Client: The target is an Imm63 family immunity protein from Pseudomonadota, possibly one domain of it: MVASIHEIQSMVDELGKIVDAPKSSLIVLSAPADDGAPYVELHDNSFSYVSSERGYEIYNKSTGSLDELLYWIMSRVVRQMAVKYELDNRAGNCDTRRVYFSRFVQLLGEIKPEWAELARQDVDEILKSSPYLDS

The starting nanobody, numbered sequentially along its chain, is: QVQLQESGGGLVQAGGSLRLSCAASGTISWIIGMGWYRQAPGKEREFVATIYSGGKTKYADSVKGRFTISRDNAKNTVYLQMNSLKPEDTAVYYCAVLILSPSRLIYWGQGTQVTVSS

Here is the predicted structure of the unmutated complex.
């Protein structure tokens, strides 16, 4: 393993500064809080990003890529910011997810341009099964 | 290893201009930001300006409107155009490159002296 939790936390803190993320949203957990908040597990050659609630696993993603792990962590941070932004900027006659998804992609691209493309792909997957409903 | 080559410092009269540059080379895998900090004698190093790989810029309040940061991505080079210089801008200016890696996040230049005479 080439990254510790402390090193991951330091990287997340620096990435958070780029988008002015709330400091409390940047805390990297290394053990289950069991309330849905994800935590990081370290393995010899990989990372797991795990969410659980009341003893039930909600998701468990694994990667050998530090970039992908940081994308997952920062996606959660940015999602919280985009929800706040969407609530503050709602348009009454549009699917408000347009504001949310646009902000989500924008913020991730501010951190790393390649992440904007990943974020757009993630949004496109959601929209395939849940298209916009403007009226 | 990352090598930073700074240039452009010097002595200038108040109201004058200087342009700093800093080129990053070596084992550069992921530069997420490049920028400048400065340190006056007896003071802590303070933030001046940063440009991130996504294009966003940030400036300290004390330099907004006078300093402009820009980047040549092909050369991994950051520039700081400093206009309307004041004696309080006198400091050693350090190039700072933010590179995500497990062992080190920020690489610092050796610093270049900027002296603004009244």
């Amino acid at each position: 393993m080439v990254a510790s939790i402390h090193e991951i936390q330091s990287m997340v803190d620096e990435l958070g500064k780029i988008v002015d993320a709330p400091k409390s949203s940047l805390i990297v957990l290394s053990a289950p809080a069991d309330d849905g908040a994800p935590y990081v597990e370290l393995h010899d050659n990989s990372f797991s990003y795990v969410s659980s609630e009341r003893g039930y696993e909600i998701y468990n993603k694994s990667t050998g890529s530090l970039d992908e792990l940081l994308y997952w962590i920062m996606s959660r941070v940015v999602r919280q910011m985009a929800v706040k932004y969407e609530l503050d900027n709602r348009a009454g006659n549009c699917d408000t997810r347009r504001v949310y998804f646009s902000r989500f992609v924008q913020l991730l691209g501010e951190i790393k341009p390649e992440w904007a493309e990943l974020a757009r792909q993630d949004v496109d997957e959601i929209l395939k099964s849940s298209p916009y409903l403007d009226s | 290893q990352v090598q930073l080559q700074e240039s452009g410092g010097g002595l200038v009269q108040a109201g004058g201009s200087l342009r700093l540059s800093c080129a990053a080379s070596g084992t550069i895998s992921w530069i997420i930001g490049m920028g400048w900090y400065r340190q006056a004698p007896g003071k802590e190093r303070e933030f001046v300006a940063t440009i991130y790989s996504g294009g966003k810029t940030k400036y300290a309040d004390s330099v907004k409107g006078r300093f402009t940061i820009s980047r040549d991505n092909a050369k991994n080079t950051v520039y700081l155009q400093m206009n309307s210089l004041k004696p309080e801008d006198t400091a050693v200016y350090y190039c700072a490159v933010l590179i995500l890696s497990p062992s080190r996040l920020i690489y610092w230049g050796q610093g270049t002296q900027v002296t603004v005479s009244s």

Consultant: All structures and binding effects here are computed, not measured.

Client: Does editing the binder's Lys58 to Trp strengthen or weaken the complex?

Consultant: It is predicted to weaken it greatly. Lys58, in CDR2, hydrogen-bonds to the target's Lys17 backbone and forms a salt bridge with its Asp20. The variant has no reliable pose, plausibly because a bulky, uncharged ring cannot replace that pairing.

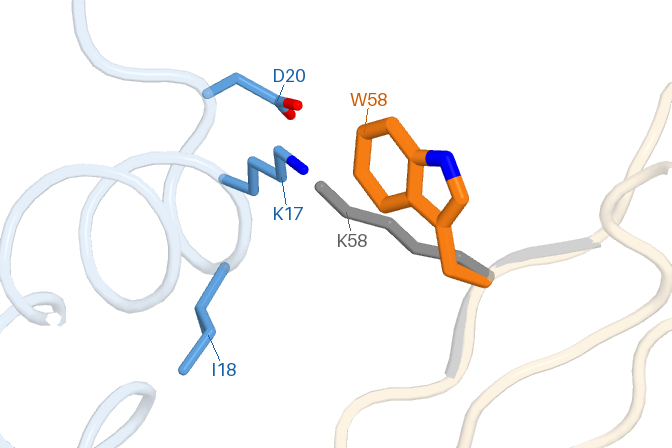
Lys58 to Trp, overlaid on the earlier pose near Lys17, Ile18 and Asp20, with the old side chain gray, the new orange and target residues blue. In every panel, a dashed line is a polar contact in that particular model; the discussion ignores those that don't recur across predictions.

Client: After Leu98 to Lys, does the binder bind more or less avidly?

Consultant: More avidly, the predictions suggest. This CDR3 leucine rests against the target's Glu14, whereas lysine forms a salt bridge with it, a likely source of the gain. Other contacts shift: the binder's Arg104 gains a hydrogen bond to target Ser10, while its Lys56 loses a salt bridge to Glu110. This becomes the running best.

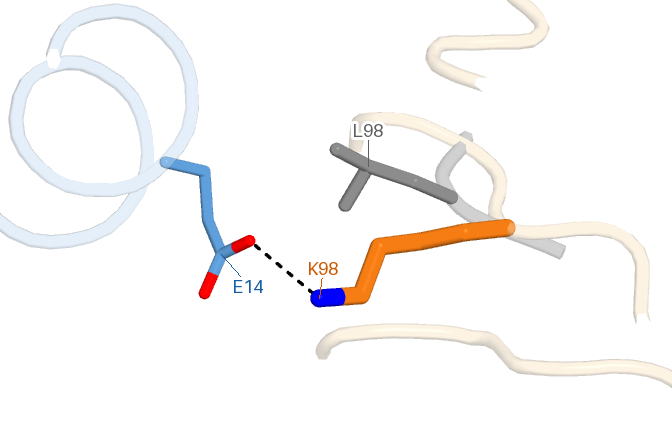
Leu98 to Lys beside target Glu14.

Client: Does Ser53 to Asp leave binding intact?

Consultant: Yes, and predicted binding improves, so the edit is carried forward. In CDR2, serine's hydrogen bond to the target's Ile111 backbone gives way to packing against Pro113, and the binder's Trp30 trades target Leu70 for Ile111. Aspartate also sits near the like-charged target Glu114, so the contacts don't fully explain the gain.

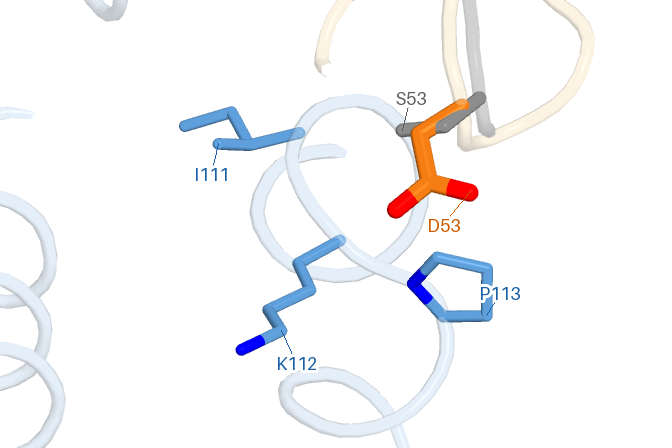
Ser53 to Asp near target Ile111, Lys112 and Pro113.

Client: Are Asp53 to Leu, Lys58 to Arg and Ser101 to Val together enhancing, neutral or detrimental?

Consultant: Detrimental to predicted affinity. Leu53 still lies against the target's Pro113. Arg58 keeps lysine's contacts and adds a hydrogen bond to the target's Ile18 backbone. Val101, in CDR3, only grazes target Met11, as serine does. The binder's Trp30 shifts from Ile111 toward Asp67 and Leu70 on the target, but nothing clearly explains the loss or singles out one edit.

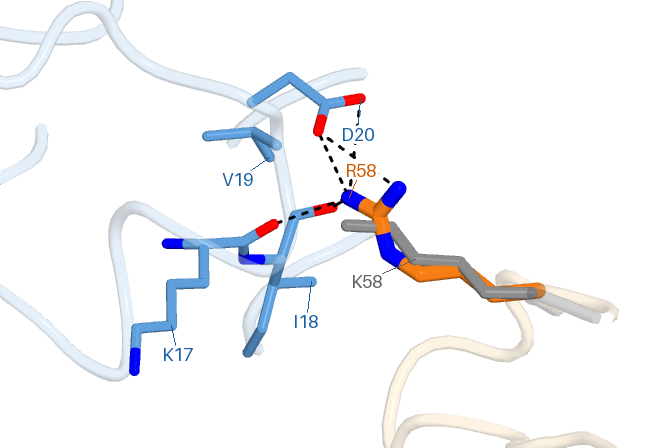
Lys58 to Arg beside target Lys17, Ile18, Val19 and Asp20.

Client: Can you tell me whether Tyr52 to Pro weakens or strengthens the grip?

Consultant: The modelled grip is far weaker, and no dependable pose emerges. Tyrosine packs against the target's Ile18. Proline probably gives up that cover and may also distort CDR2.

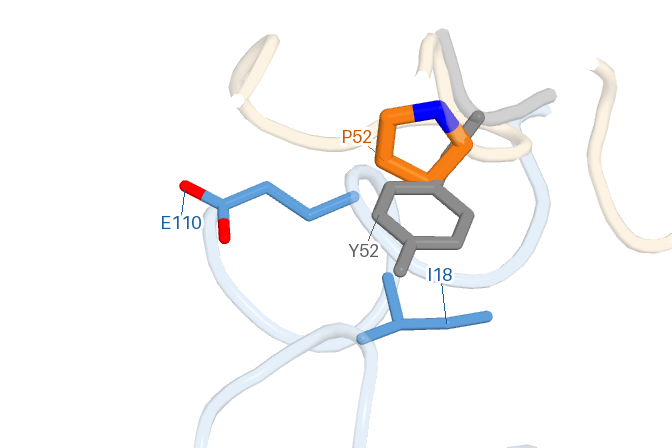
Tyr52 to Pro, overlaid on the earlier pose near target Ile18 and Glu110.

Client: Do Tyr52 to Arg, Asp53 to Asn and Ser101 to Thr compromise binding relative to the running best?

Consultant: Yes, severely, in the predictions. Arg52 swaps packing on the target's Ile18 for a hydrogen bond to its Lys17 backbone. Asn53 leaves target Pro113 to touch Ile18 and bond to the Ile111 backbone, while Thr101 still just brushes Met11. The binder's Lys56 and Lys58 both lose their hydrogen bonds to the target backbone. That disruption may be the cost, though no single edit can be blamed.

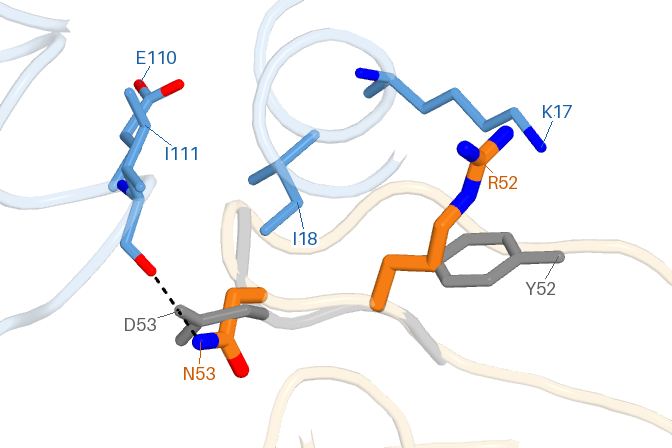
Tyr52 to Arg and Asp53 to Asn near target Lys17, Ile18, Glu110 and Ile111, with the old binder overlaid on the new pose.

Client: Does Leu105 to Asn strengthen or weaken the complex?

Consultant: Neither, by prediction. In the running best this CDR3 leucine has no lasting contact with the target, nor does asparagine, so little seems at stake. Leucine stays.

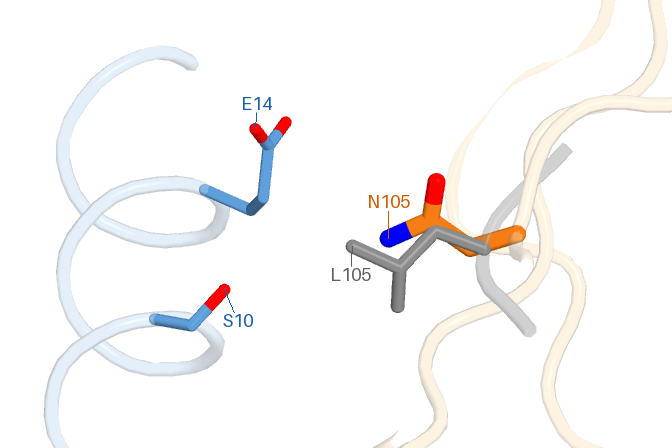
Leu105 to Asn near target Ser10 and Glu14.

Client: After Gly54 to Pro, is binding more or less avid?

Consultant: Much less avid, as computed, with no convincing pose. This CDR2 glycine skims the target's Gly109, Glu110, Ile111 and Pro113. There may be no room for a side chain, or the loop may need glycine's backbone freedom.

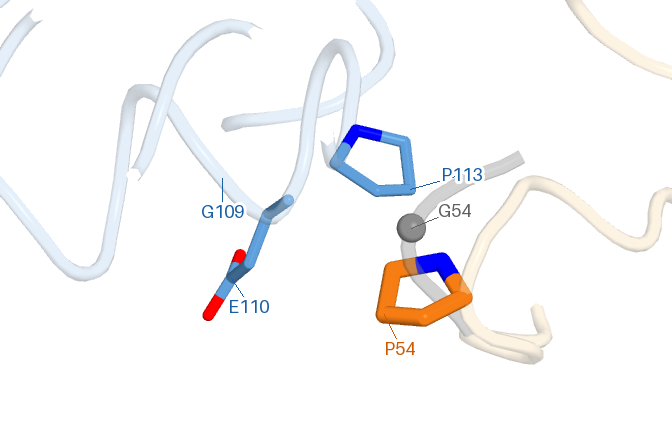
Gly54 to Pro near target Gly109, Glu110 and Pro113.

Client: Does Lys98 to Arg leave binding intact?

Consultant: Yes, predicted binding is essentially untouched. Arginine loses lysine's packing against the target's Glu14 but preserves the salt bridge, suggesting that positive charge is what matters. Lysine is retained.

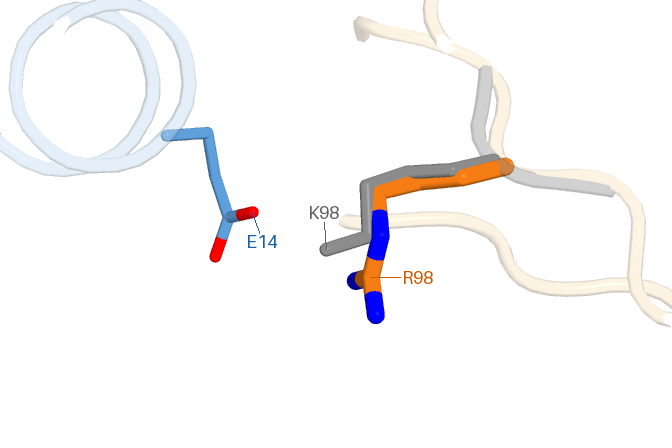
Lys98 to Arg beside target Glu14.

Client: How would you classify Asp53 to Tyr, Leu100 to Lys and Pro102 to Val together?

Consultant: As strongly detrimental to predicted affinity, leaving no trustworthy pose. In the running best, Asp53 meets the target's Pro113, while in CDR3 Leu100 covers target Met11 and Leu15, and Pro102 touches Glu7, Met11 and Leu66. Putting a charge on Leu100's hydrophobic patch is a plausible problem, but the edits cannot be separated.

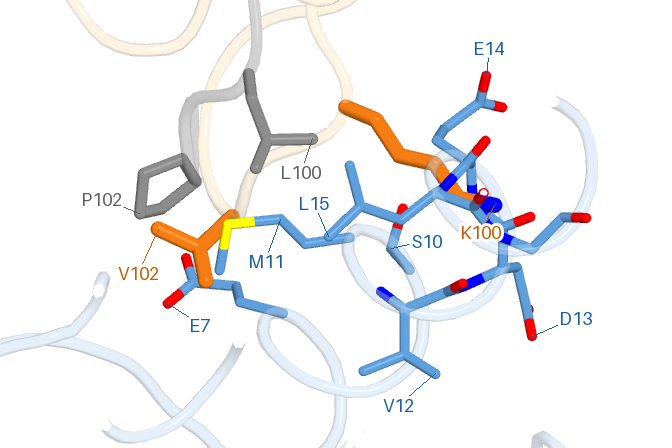
Leu100 to Lys and Pro102 to Val, overlaid on the earlier pose near target Glu7, Met11, Glu14 and Leu15.

Client: Would Gly54 to Asp, Pro102 to Leu and Leu105 to Asp weaken or strengthen the grip?

Consultant: They are expected to weaken it sharply, and the pose is uncertain. Asp54 could crowd the spot glycine occupies near the target's Glu110. Leu102 replaces proline's fit against target Met11 and its neighbours, and Asp105 puts a negative charge near an acidic helix, where leucine makes no stable contact. Any of these could contribute.

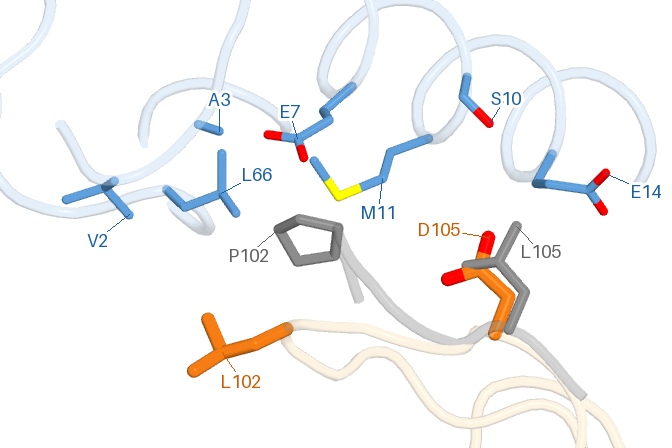
Pro102 to Leu and Leu105 to Asp, overlaid on the earlier pose near target Glu7, Ser10, Met11, Glu14 and Leu66.

Client: Does Trp30 to Ile compromise binding relative to the running best?

Consultant: Yes, the predicted loss is large. This CDR1 tryptophan nestles against the target's Leu15, Ile111, Lys112 and Trp115, and isoleucine holds none of those contacts. The binder's Pro102 also loses target Met11. Hydrophobicity alone seems insufficient without the broad ring.

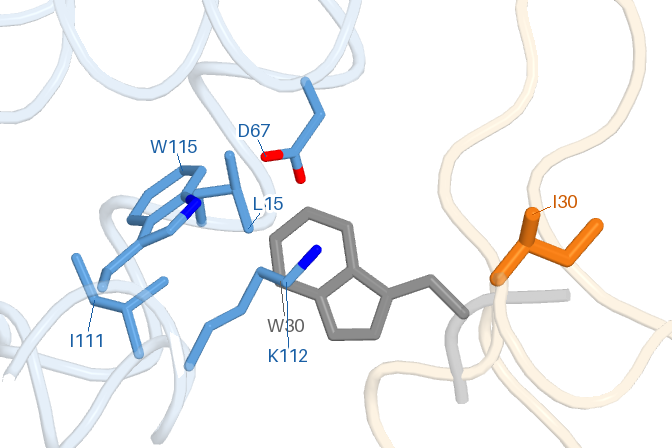
Trp30 to Ile near target Leu15, Asp67, Ile111, Lys112 and Trp115.

Client: Does Ser101 to Met strengthen or weaken the complex?

Consultant: It weakens the modelled complex. Where serine hardly reaches the target's Met11, methionine packs against its Leu66, but the binder's neighbouring Pro102 loses target Glu7 and Met11. The new contact apparently costs more than it brings.

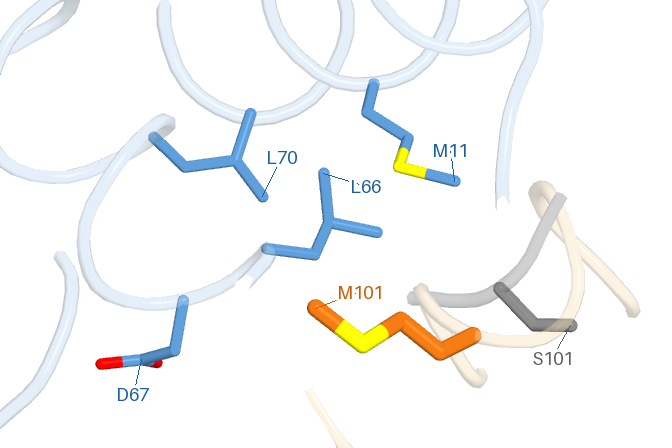
Ser101 to Met near target Met11, Leu66, Asp67 and Leu70.

Client: After Gly54 to Leu, does the binder bind more or less avidly?

Consultant: Far less avidly, it is predicted, with no credible pose. Leucine fares as proline does, which suggests that this close approach to the target's Gly109 to Pro113 stretch calls for glycine's smallness or flexibility.

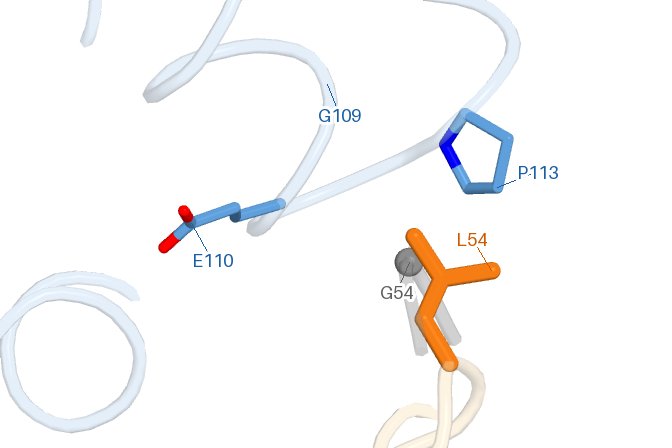
Gly54 to Leu near target Gly109, Glu110 and Pro113.

Client: Do Ser101 to Asn, Pro102 to Arg and Leu105 to Asn leave binding intact?

Consultant: Yes, and they improve predicted binding, giving a new running best. Arg102 keeps proline's packing on the target's Glu7 and Met11, trades Leu66 for Ala3, forms a salt bridge with Glu7 and hydrogen-bonds to the Met1 and Val2 backbone. Asn101 and Asn105 merely brush target Met11 and Ser10, respectively, and the binder's Ile32 gains target Leu15. Arginine is the likeliest contributor, especially as Asn105 alone is neutral, but no variant isolates it.

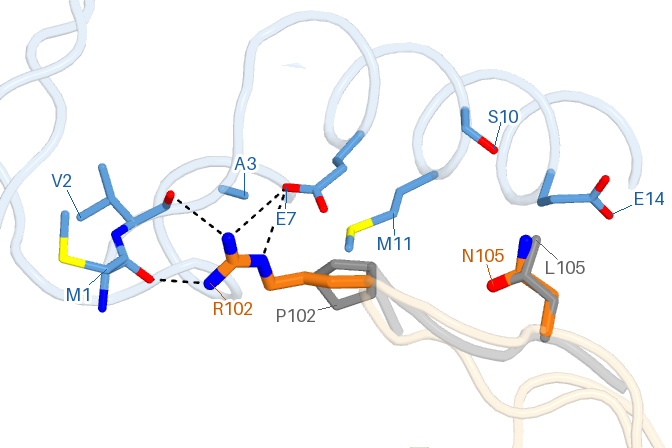
Pro102 to Arg and Leu105 to Asn near target Met1, Val2, Ala3, Glu7, Ser10 and Met11.

Client: Which design is best overall?

Consultant: That last variant, carrying Asp53, Lys98, Asn101, Arg102 and Asn105. Its predicted binding is far better than the start's, with moderate confidence in the interface. Its sequence is: QVQLQESGGGLVQAGGSLRLSCAASGTISWIIGMGWYRQAPGKEREFVATIYDGGKTKYADSVKGRFTISRDNAKNTVYLQMNSLKPEDTAVYYCAVKILNRSRNIYWGQGTQVTVSS

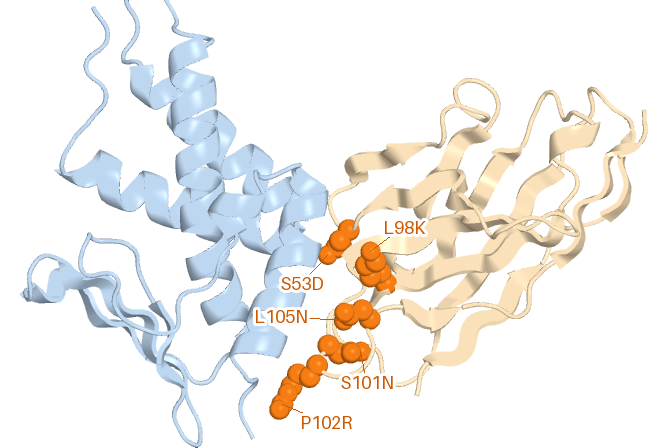
The final complex, target pale blue and binder pale orange, with side chains that differ from the start as orange spheres.

Client: What does this target want from a binder?

Consultant: The predictions favor hydrophobic packing flanked by positive charges. On the binder, that means a large aromatic at 30 against the target's Leu15, Ile111 and Trp115, with Ile32, Tyr52 and Leu100 covering its Leu15, Ile18 and Met11. Binder Lys56 and Lys58 pair with target Asp20, lysine or arginine at 98 with Glu14, and, less certainly, Arg102 with Glu7. Aspartate is preferred to serine at binder position 53, and 105 tolerates asparagine. The predictions argue against replacing Gly54, shrinking Trp30, or placing proline at 52, tryptophan at 58 or methionine at 101.